# Antibody Fv variants against a DUF2007 domain-containing protein

The target, a DUF2007 domain-containing protein from Myxococcota (possibly one domain of it): MREAPLPTRAPVPACIHPQTFKYFFHRDTVTELWRRLAERYGTLKMNGAFRMMEIEGEHFFLRSVIGGNPITVIRKRSCTDAAIAELHAIFGYEGPP

The starting Fv: VH: QVQLQESGPGLVKPSETLSLTCTVSGFSLGDHFDHWVRQAPGKGLEWLGVIGSGGETNYNTPFTSRLTISVDTSKNQFSLKLSSVTAADTAVYYCARMDFLYNTHWGQGTLVTVSS VL: EIVLTQSPDFQSVTPKEKVTITCRASQSVNDNLHWYQQKPDQSPKLLIKHANELASGIPSRFSGSGSGTDFTLTINSLEAEDAATYYCQQIESFPLTFGQGTKLEIK

Predicted complex (target, then binder):
């Protein structure tokens, strides 16, 4: 009936990659989102001790704490704007790469 | 980059409480987990416990009755209190931060001697 | 509690040689095993995370392998600055545990 709000993102100040962002999702959409991400990018791994979640994809890592929100996207050196554009389409995020 | 520094008394009398503070400078990516680890002279590393950025704690089994790890977010610090110390608690105490990428950054360590 | 047993406890090695250190877990830790290097009078330094991921700034002569219960740290062509004590650590379940350490000395 009513559409969920669009996701937003914020930069993560980091020494690893200047375009590291965390993406915030509506709670009602994030669980299904993780299922779709695992189907596309790789096996969802969980660390039971720290209750952290991740998928290692070809071009980036997707990481979160328990609950799966926000999602931090850590780009590998192989990452391209096209890879991020695909991820954004799955996220429903409408900003630049 | 993250930097950690332990501070506190280097000498503690038996039966008293060992109290240390770790001051963190620099930024950490996302959520993090702050650990205390110690090393008795000439011995290996012993994990004491952790406090997550969400405030949850987990302590190594022998220490559950004596150990408290706490955080002061306004000072970007976390602390260790170990009560009822004995000579067996003499060690170098390290603080460490594990970031959400599982990178772990260590303080320089501080020697605490338990002696009369 | 997951016990980690390292082998050997001590090893005296010649520069340029290949060094292998093992870590055996009492139950599966999947790939949640890290390796640390500790030089005398220094804090530990992360070498390998998740069994085989080289940490930032660590020379490529270091590598790790294994999963489940059996893990190996390898130093290809040992350098003098590699004299240190090496620890494995599991982060699969609380309480977190370290191996007893492996001390490498240079002949």
């Amino acid at each position: 009936m009513r559409e969920a709000p669009l996701p937003t993102r914020a930069p993560v100040p980091a020494c690893i990659h200047p375009q590291t962002f965390k993406y915030f999702f509506h709670r009602d959409t994030v669980t299904e989102l993780w299922r779709r991400l695992a189907e596309r990018y790789g096996t969802l791994k969980m660390n039971g001790a720290f209750r952290m979640m991740e998928i290692e994809g070809e071009h980036f890592f997707l990481r979160s704490v328990i609950g799966g929100n926000p999602i931090t996207v850590i780009r590998k050196r192989s990452c391209t704007d096209a890879a991020i554009a695909e991820l954004h389409a799955i996220f429903g995020y409408e900003g630049p790469p | 980059q993250v930097q950690l520094q332990e501070s506190g008394p280097g000498l503690v009398k038996p039966s008293e409480t060992l109290s240390l503070t770790c001051t963190v400078s620099g930024f950490s990516l996302g959520d993090h987990f702050d650990h205390w680890v110690r090393q008795a002279p000439g011995k290996g590393l012993e994990w004491l416990g952790v406090i997550g950025s969400g405030g949850e704690t987990n302590y190594n089994t022998p220490f559950t009755s004596r150990l408290t790890i706490s955080v002061d977010t306004s000072k970007n610090q976390f602390s260790l209190k170990l009560s009822s110390v004995t000579a067996a608690d003499t060690a170098v105490y390290y603080c460490a931060r594990m970031d959400f990428l599982y990178n772990t950054h260590w303080g320089q360590g501080t020697l605490v001697t338990v002696s009369s | 509690e997951i016990v980690l047993t390292q082998s050997p406890d001590f090893q005296s090695v010649t520069p340029k040689e290949k060094v292998t250190i093992t870590c055996r877990a009492s139950q599966s830790v999947n790939d949640n095993l890290h390796w640390y290097q500790q030089k005398p009078d220094q804090s530990p330094k992360l070498l390998i995370k998740h069994a085989n991921e080289l940490a930032s700034g660590i020379p490529s002569r270091f590598s790790g392998s294994g999963s489940g219960t059996d893990f190996t740290l390898t130093i290809n062509s040992l350098e003098a600055e590699d004299a240190a004590t090496y620890y494995c650590q599991q982060i699969e379940s609380f309480p977190l545990t370290f191996g007893q350490g492996t001390k490498l000395e240079i002949k």

Binder residues carry a VH or VL label, and unlabelled residues belong to the target. Numbering runs sequentially along each chain and follows no antibody scheme. All structures and effects on binding are computed predictions, not measurements.

The site combines strand residues, including Lys45, Asn47, Met52, Glu54, Arg63 and Ile74, with a loop bearing Ala49 and Phe50. At the start, Phe50 is surrounded by VH Phe33, VH His35, VH Met98, VL Ile91, VL Phe94 and VL Leu96. CDR-H3 also reaches Arg63 and Ile74, while VL Asp31 pairs with Lys45.

## CDR-H3 and the pocket around Phe50

The first variant combines VH Tyr102Asp with VL Glu92Gln. The tyrosine rests against Met52, and the CDR-L3 glutamate only grazes Asn47, Gly48 and Ala49. With this pair, predicted binding gets much worse, and the starting design remains the parent sequence. No reliable pose emerges. Putting a charge where a ring meets methionine may be costly, but the two edits cannot be separated.

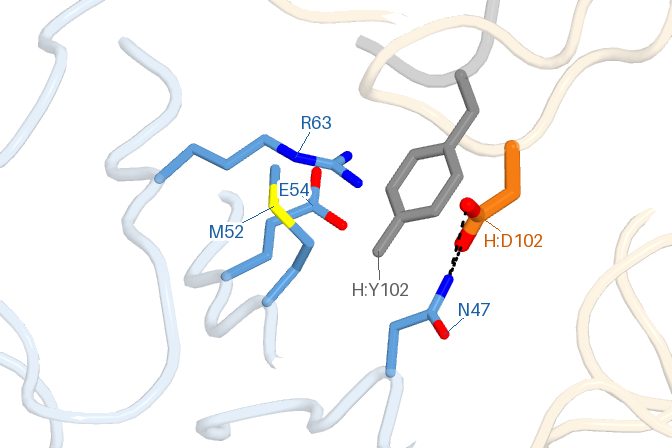
VH Tyr102Asp is shown with target Asn47, Met52, Glu54 and Arg63, with the old side chain gray, the new one orange and target residues blue. In every panel, a dashed line is a polar contact in that particular model; the text follows the consensus of the predictions, so the two can differ.

VH Phe100Tyr and VH Leu101Gly alter the middle of CDR-H3. The phenylalanine lies against Arg63, Thr72 and Ile74, while the leucine touches Ile74 and shares a backbone hydrogen bond with Arg63. These edits are predicted to render the binder less potent than the parent sequence and are dropped. The new pose is uncertain, though glycine plausibly sacrifices packing and makes the loop floppier.

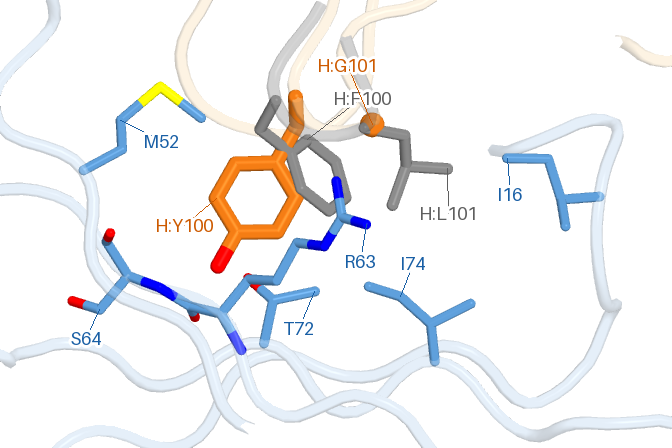
VH Phe100Tyr and VH Leu101Gly are laid onto the earlier pose beside target Ile16, Met52, Arg63, Ser64, Thr72 and Ile74.

VH Phe33Tyr and VH Met98Gln change two residues that contact Phe50, the first also touching Met52. The double mutant is expected to bind less avidly than the parent sequence, which stays. It cannot be placed with confidence. Both edits add polar groups, which may suit the surroundings of a nonpolar ring poorly.

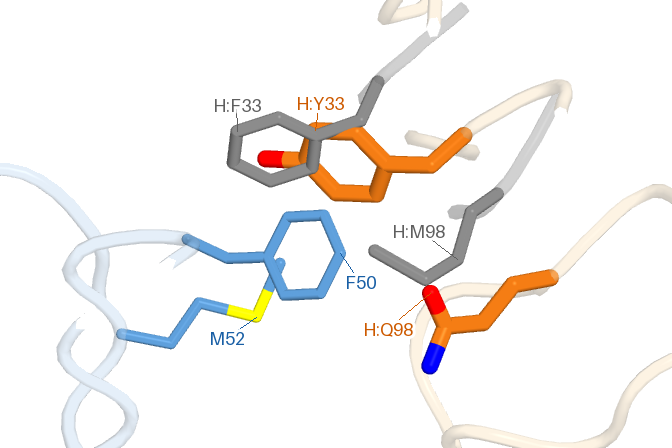
VH Phe33Tyr and VH Met98Gln are shown with target Phe50.

VH Met98Tyr alone swaps the flexible methionine against Phe50 for an aromatic side chain. In the model, this renders the binder far less sticky toward the target, so methionine stays. There is no dependable pose to inspect, but a rigid, bulky ring could crowd the pocket.

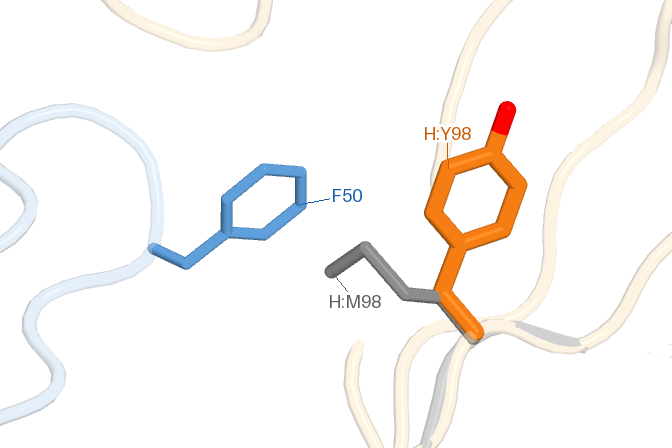
VH Met98Tyr is laid onto the earlier pose beside target Phe50.

VH Asp99Glu adds one methylene to a CDR-H3 residue with no consistent target contact. Provided this edit is present, the binder's hold is predicted to tighten greatly, and the variant becomes the parent sequence. The glutamate only brushes Arg63, but the pose shifts: VH Leu101 gains Asn47 and VH Tyr102 leaves Met52. So light a touch hardly explains the gain, which may instead come from a reseated loop.

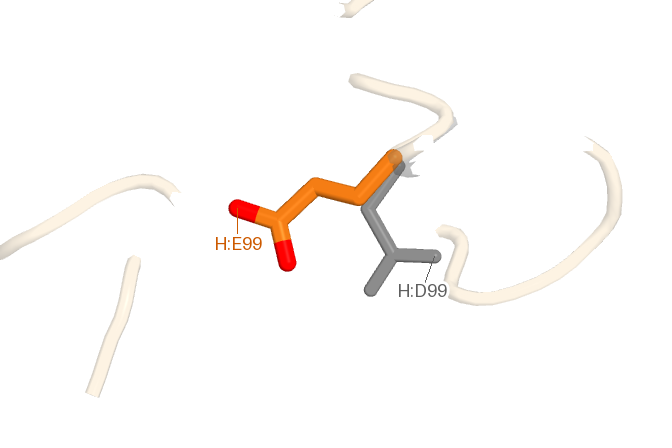
VH Asp99Glu is shown with the old binder laid onto the new pose and no target residue near enough to draw.

VH Phe33Leu removes the ring touching Phe50 and Met52, while VH Leu101Ile reshapes a side chain now lying against Asn47, Phe50 and Glu54. Grafting both onto the parent sequence greatly loosens its modelled grip, and neither is kept. The pose is unresolved. Both replacements are hydrophobic, which suggests that shape matters at one or both positions.

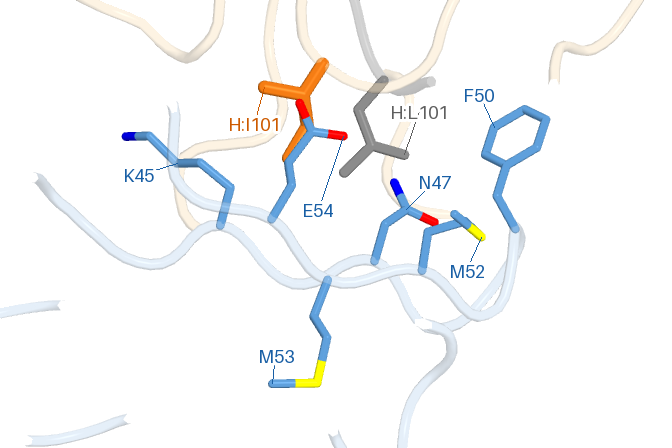
VH Leu101Ile is laid onto the earlier pose among target Lys45, Asn47, Phe50, Met52, Met53 and Glu54.

VH Phe100Ile replaces a ring that now contacts Met52, Glu54 and Arg63. For this edit, computed binding gets much worse, and phenylalanine is retained. No trustworthy pose results. A short, branched side chain probably cannot cover these strand residues as a flat ring does.

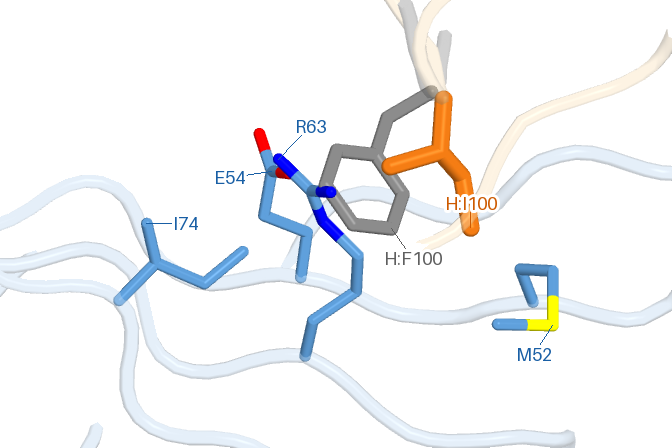
VH Phe100Ile is shown with target Met52, Glu54, Arg63 and Ile74.

VH Phe33Tyr adds a hydroxyl to the ring against Phe50 and Met52, and VH Tyr102Phe removes one from the ring against Glu54. The pair is expected to render the binder far less potent than the parent sequence and is set aside. In a shifted pose, VH Tyr33 keeps only Phe50, VH Phe102 moves to Lys45 and Asn47, and VH Val50 gains Phe50. VH Leu29 loses His17, VL Asp31 its salt bridge to Lys45, and VL Ile91 its backbone hydrogen bond with Asn47. These losses likely outweigh the new packing, though either edit could be responsible.

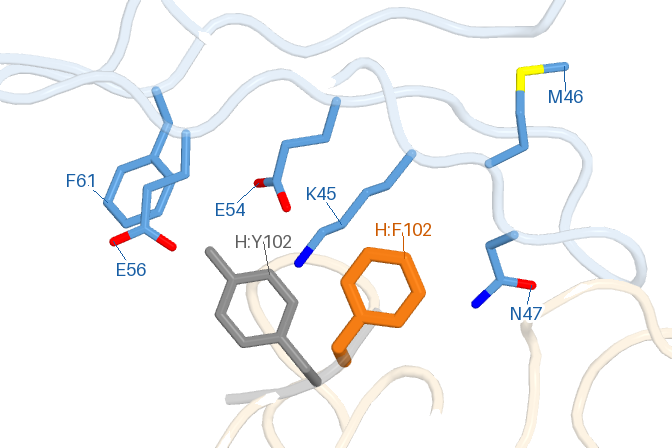
VH Tyr102Phe is shown with target Lys45, Met46, Asn47, Glu54, Glu56 and Phe61.

VL Ile91Leu moves the branch point of the CDR-L3 residue that shares that backbone hydrogen bond with Asn47. By prediction, the mutant should bind far less avidly than the parent sequence, so isoleucine stays. Its placement is too uncertain for contacts to explain this. Branching close to the backbone may help hold the loop in position.

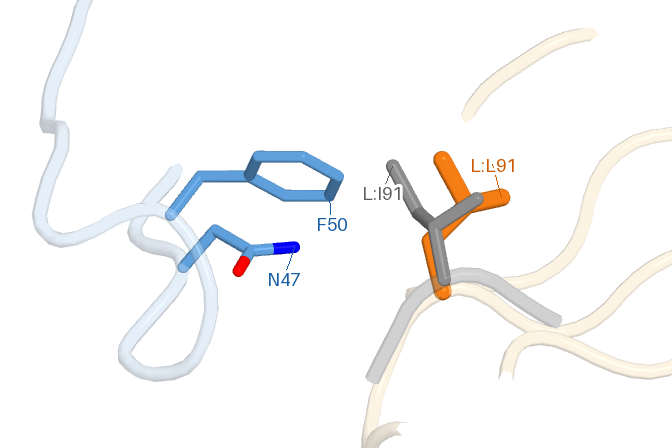
VL Ile91Leu is laid onto the earlier pose beside target Asn47 and Phe50.

## CDR-H1 and CDR-H3 along the target strands

VH Gly30Asp puts an acid at a CDR-H1 position with no lasting contact, and VH Glu99Gln neutralizes the residue brushing Arg63. In the prediction, the pair renders the binder stickier toward the target, and both edits enter the parent sequence. VH Asp30 and its neighbor VH Asp31 now form salt bridges with Lys22, while VH Gln99 gains a backbone hydrogen bond with Arg63. Matching acids to the lysine is a plausible benefit, but neither edit can take sole credit.

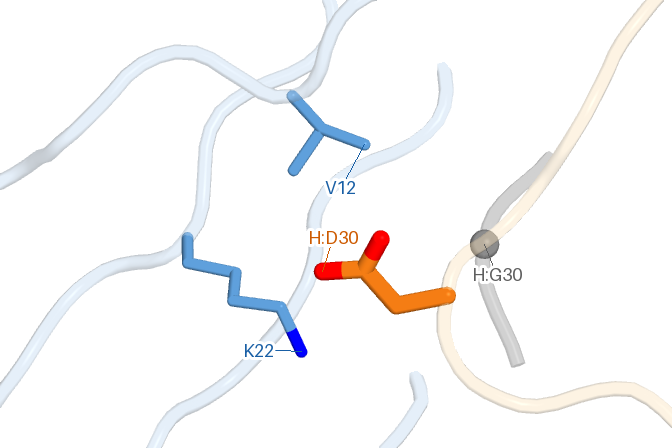
VH Gly30Asp is shown with target Val12 and Lys22, with the old binder laid onto the new pose.

VH Asp30Gly removes an acid paired with Lys22. Alongside it, VH Leu101Ser shortens a residue that spans Lys45, Asn47, Met52 and Glu54 and has a backbone hydrogen bond with Glu54. With both present, the binder's hold is expected to loosen sharply, and the parent sequence stands. The glycine makes no stable contact, VH Asp31 also loses Lys22, and the serine merely skims Arg63. Lost charge pairing and lost packing probably both contribute.

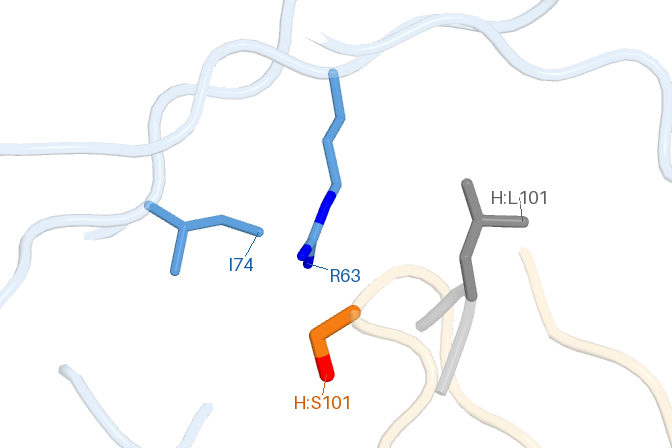
VH Leu101Ser is shown with target Arg63 and Ile74, with the old binder laid onto the new pose.

VH Asp31Glu lengthens an acid that has a salt bridge with Lys22 and a backbone hydrogen bond with Arg63. VH Leu101Asn puts an amide in place of the same strand-spanning leucine. Grafting these onto the parent sequence greatly weakens its predicted grip, and both are discarded. The pose shifts, leaving VH Glu31 faintly touching Val65 and VH Asn101 faintly touching Arg63. VH Tyr102 regains Met52, but VH Leu29 leaves Ile74 and VH Gln99 loses its bond with Arg63. The longer acid may be out of register, and the amide may replace nonpolar packing poorly.

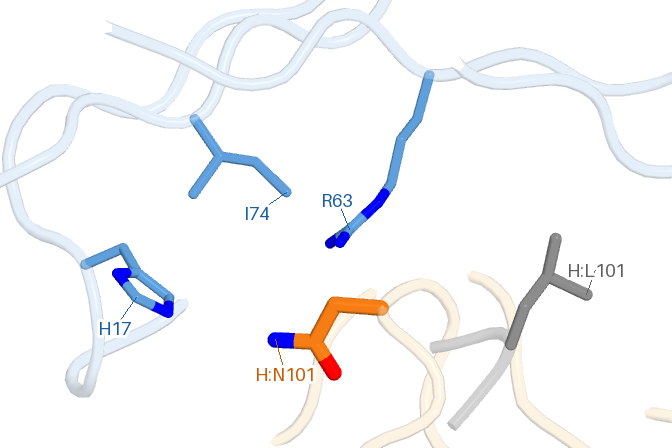
VH Leu101Asn is shown with target His17, Arg63 and Ile74, with the old binder laid onto the new pose.

VH Leu29Arg and VH Leu101Tyr replace the leucine on Ile74 and the one across Lys45, Asn47, Met52 and Glu54. When it comes to this pair, modelled binding gets worse, and both leucines stay. The arginine lies against Ala14, and the tyrosine against Asn47, Phe50 and Met52. VH Phe100 gains Met52, and VH Tyr102 gains packing and a hydrogen bond with Glu54. However, the salt bridges to Lys22 disappear, as does the bond between VH Asp31 and Arg63. A positive charge beside the CDR-H1 acids may disturb their pairing, or the larger ring may displace them indirectly.

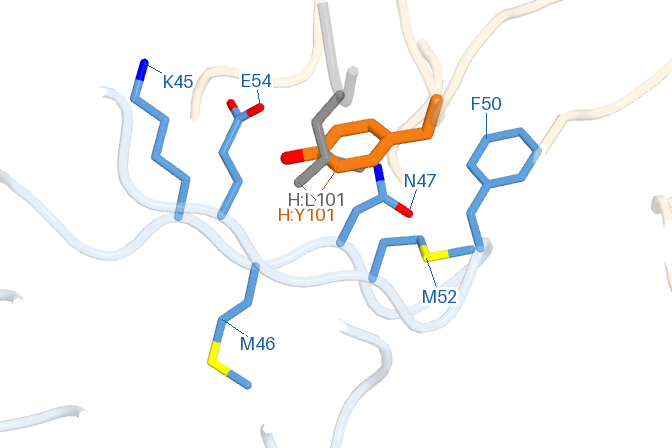
VH Leu101Tyr is shown with target Lys45, Met46, Asn47, Phe50, Met52 and Glu54.

## CDR-L1 and the flanks of CDR-H3

VH Gln99Asp comes with VL Asn32Ser. The glutamine has the backbone hydrogen bond with Arg63, and the asparagine lightly touches Met46 and Asn47. The edits are predicted to leave the binder far less potent than the parent sequence and are not carried forward. VH Asp99 has no steady partner, and VL Ser32 just grazes Asn47. VH Leu101 gains Ile74, VH Tyr102 gains Met52, and VL Glu92 bonds backbone to backbone with Ala49. Meanwhile VH Leu29 loses Ile74, VH Asp31 its bond with Arg63, and VH Phe100 its contact with Phe61. The aspartate is the likelier cause, since it also trails glutamate when that position alone changes.

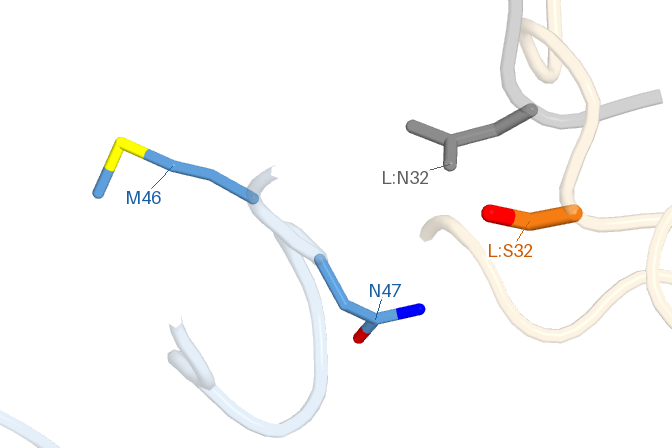
VL Asn32Ser is shown with target Met46 and Asn47.

VH Asn103Ile changes a CDR-H3 residue with no regular target contact, and VL Asp31Thr removes an acid bridged to Lys45. This mutant is expected to bind more avidly than the parent sequence, and both edits are kept. Neither new residue touches the target consistently, so their contacts do not explain the gain. Lys45 still has partners in this model, including VL His50 and a salt bridge from VL Glu53, which may make the aspartate dispensable.

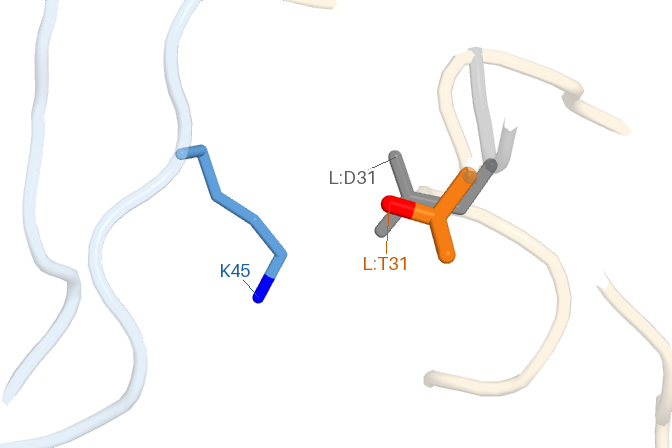
VL Asp31Thr is shown with target Lys45.

## The whole interface

The best design overall carries VH Gly30Asp, VH Asp99Gln, VH Asn103Ile and VL Asp31Thr. It is predicted to bind far better than the start, with a confidently modelled interface.

Its sequence: VH: QVQLQESGPGLVKPSETLSLTCTVSGFSLDDHFDHWVRQAPGKGLEWLGVIGSGGETNYNTPFTSRLTISVDTSKNQFSLKLSSVTAADTAVYYCARMQFLYITHWGQGTLVTVSS VL: EIVLTQSPDFQSVTPKEKVTITCRASQSVNTNLHWYQQKPDQSPKLLIKHANELASGIPSRFSGSGSGTDFTLTINSLEAEDAATYYCQQIESFPLTFGQGTKLEIK

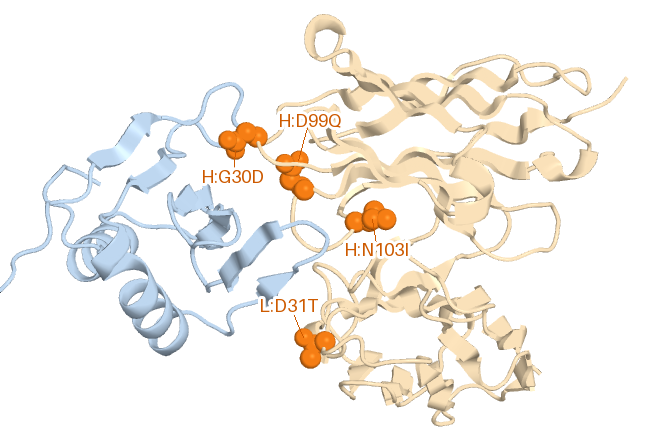
The final complex shows the target in pale blue and the binder in pale orange, with side chains that differ from the start as orange spheres.

The predictions favor a closely fitted, largely nonpolar pocket for Phe50, built from VH Phe33, VH His35, VH Val50, VH Met98, VL Ile91, VL Phe94 and VL Leu96. On the strands, they favor the flat ring of VH Phe100 against Glu54, Phe61 and Arg63, along with VH Leu29 on Ile74 and VH Leu101 across Lys45, Asn47, Met52 and Glu54. Every variant replacing VH Leu101 fares worse, although each carries a second edit.

Among polar residues, the predictions favor aspartates at VH 30 and VH 31 facing Lys22, and glutamine or glutamate at VH 99 near Arg63. An acid at VL 31 appears unnecessary.

The clearest things to avoid, each isolated by a single edit, are tyrosine at VH 98, aspartate at VH 99, isoleucine at VH 100 and leucine at VL 91. Paired edits also argue against small or polar residues at VH 101, arginine at VH 29, and tyrosine or leucine at VH 33. In these models, hydrophobic character alone is not enough: side-chain length and branching must also fit the site.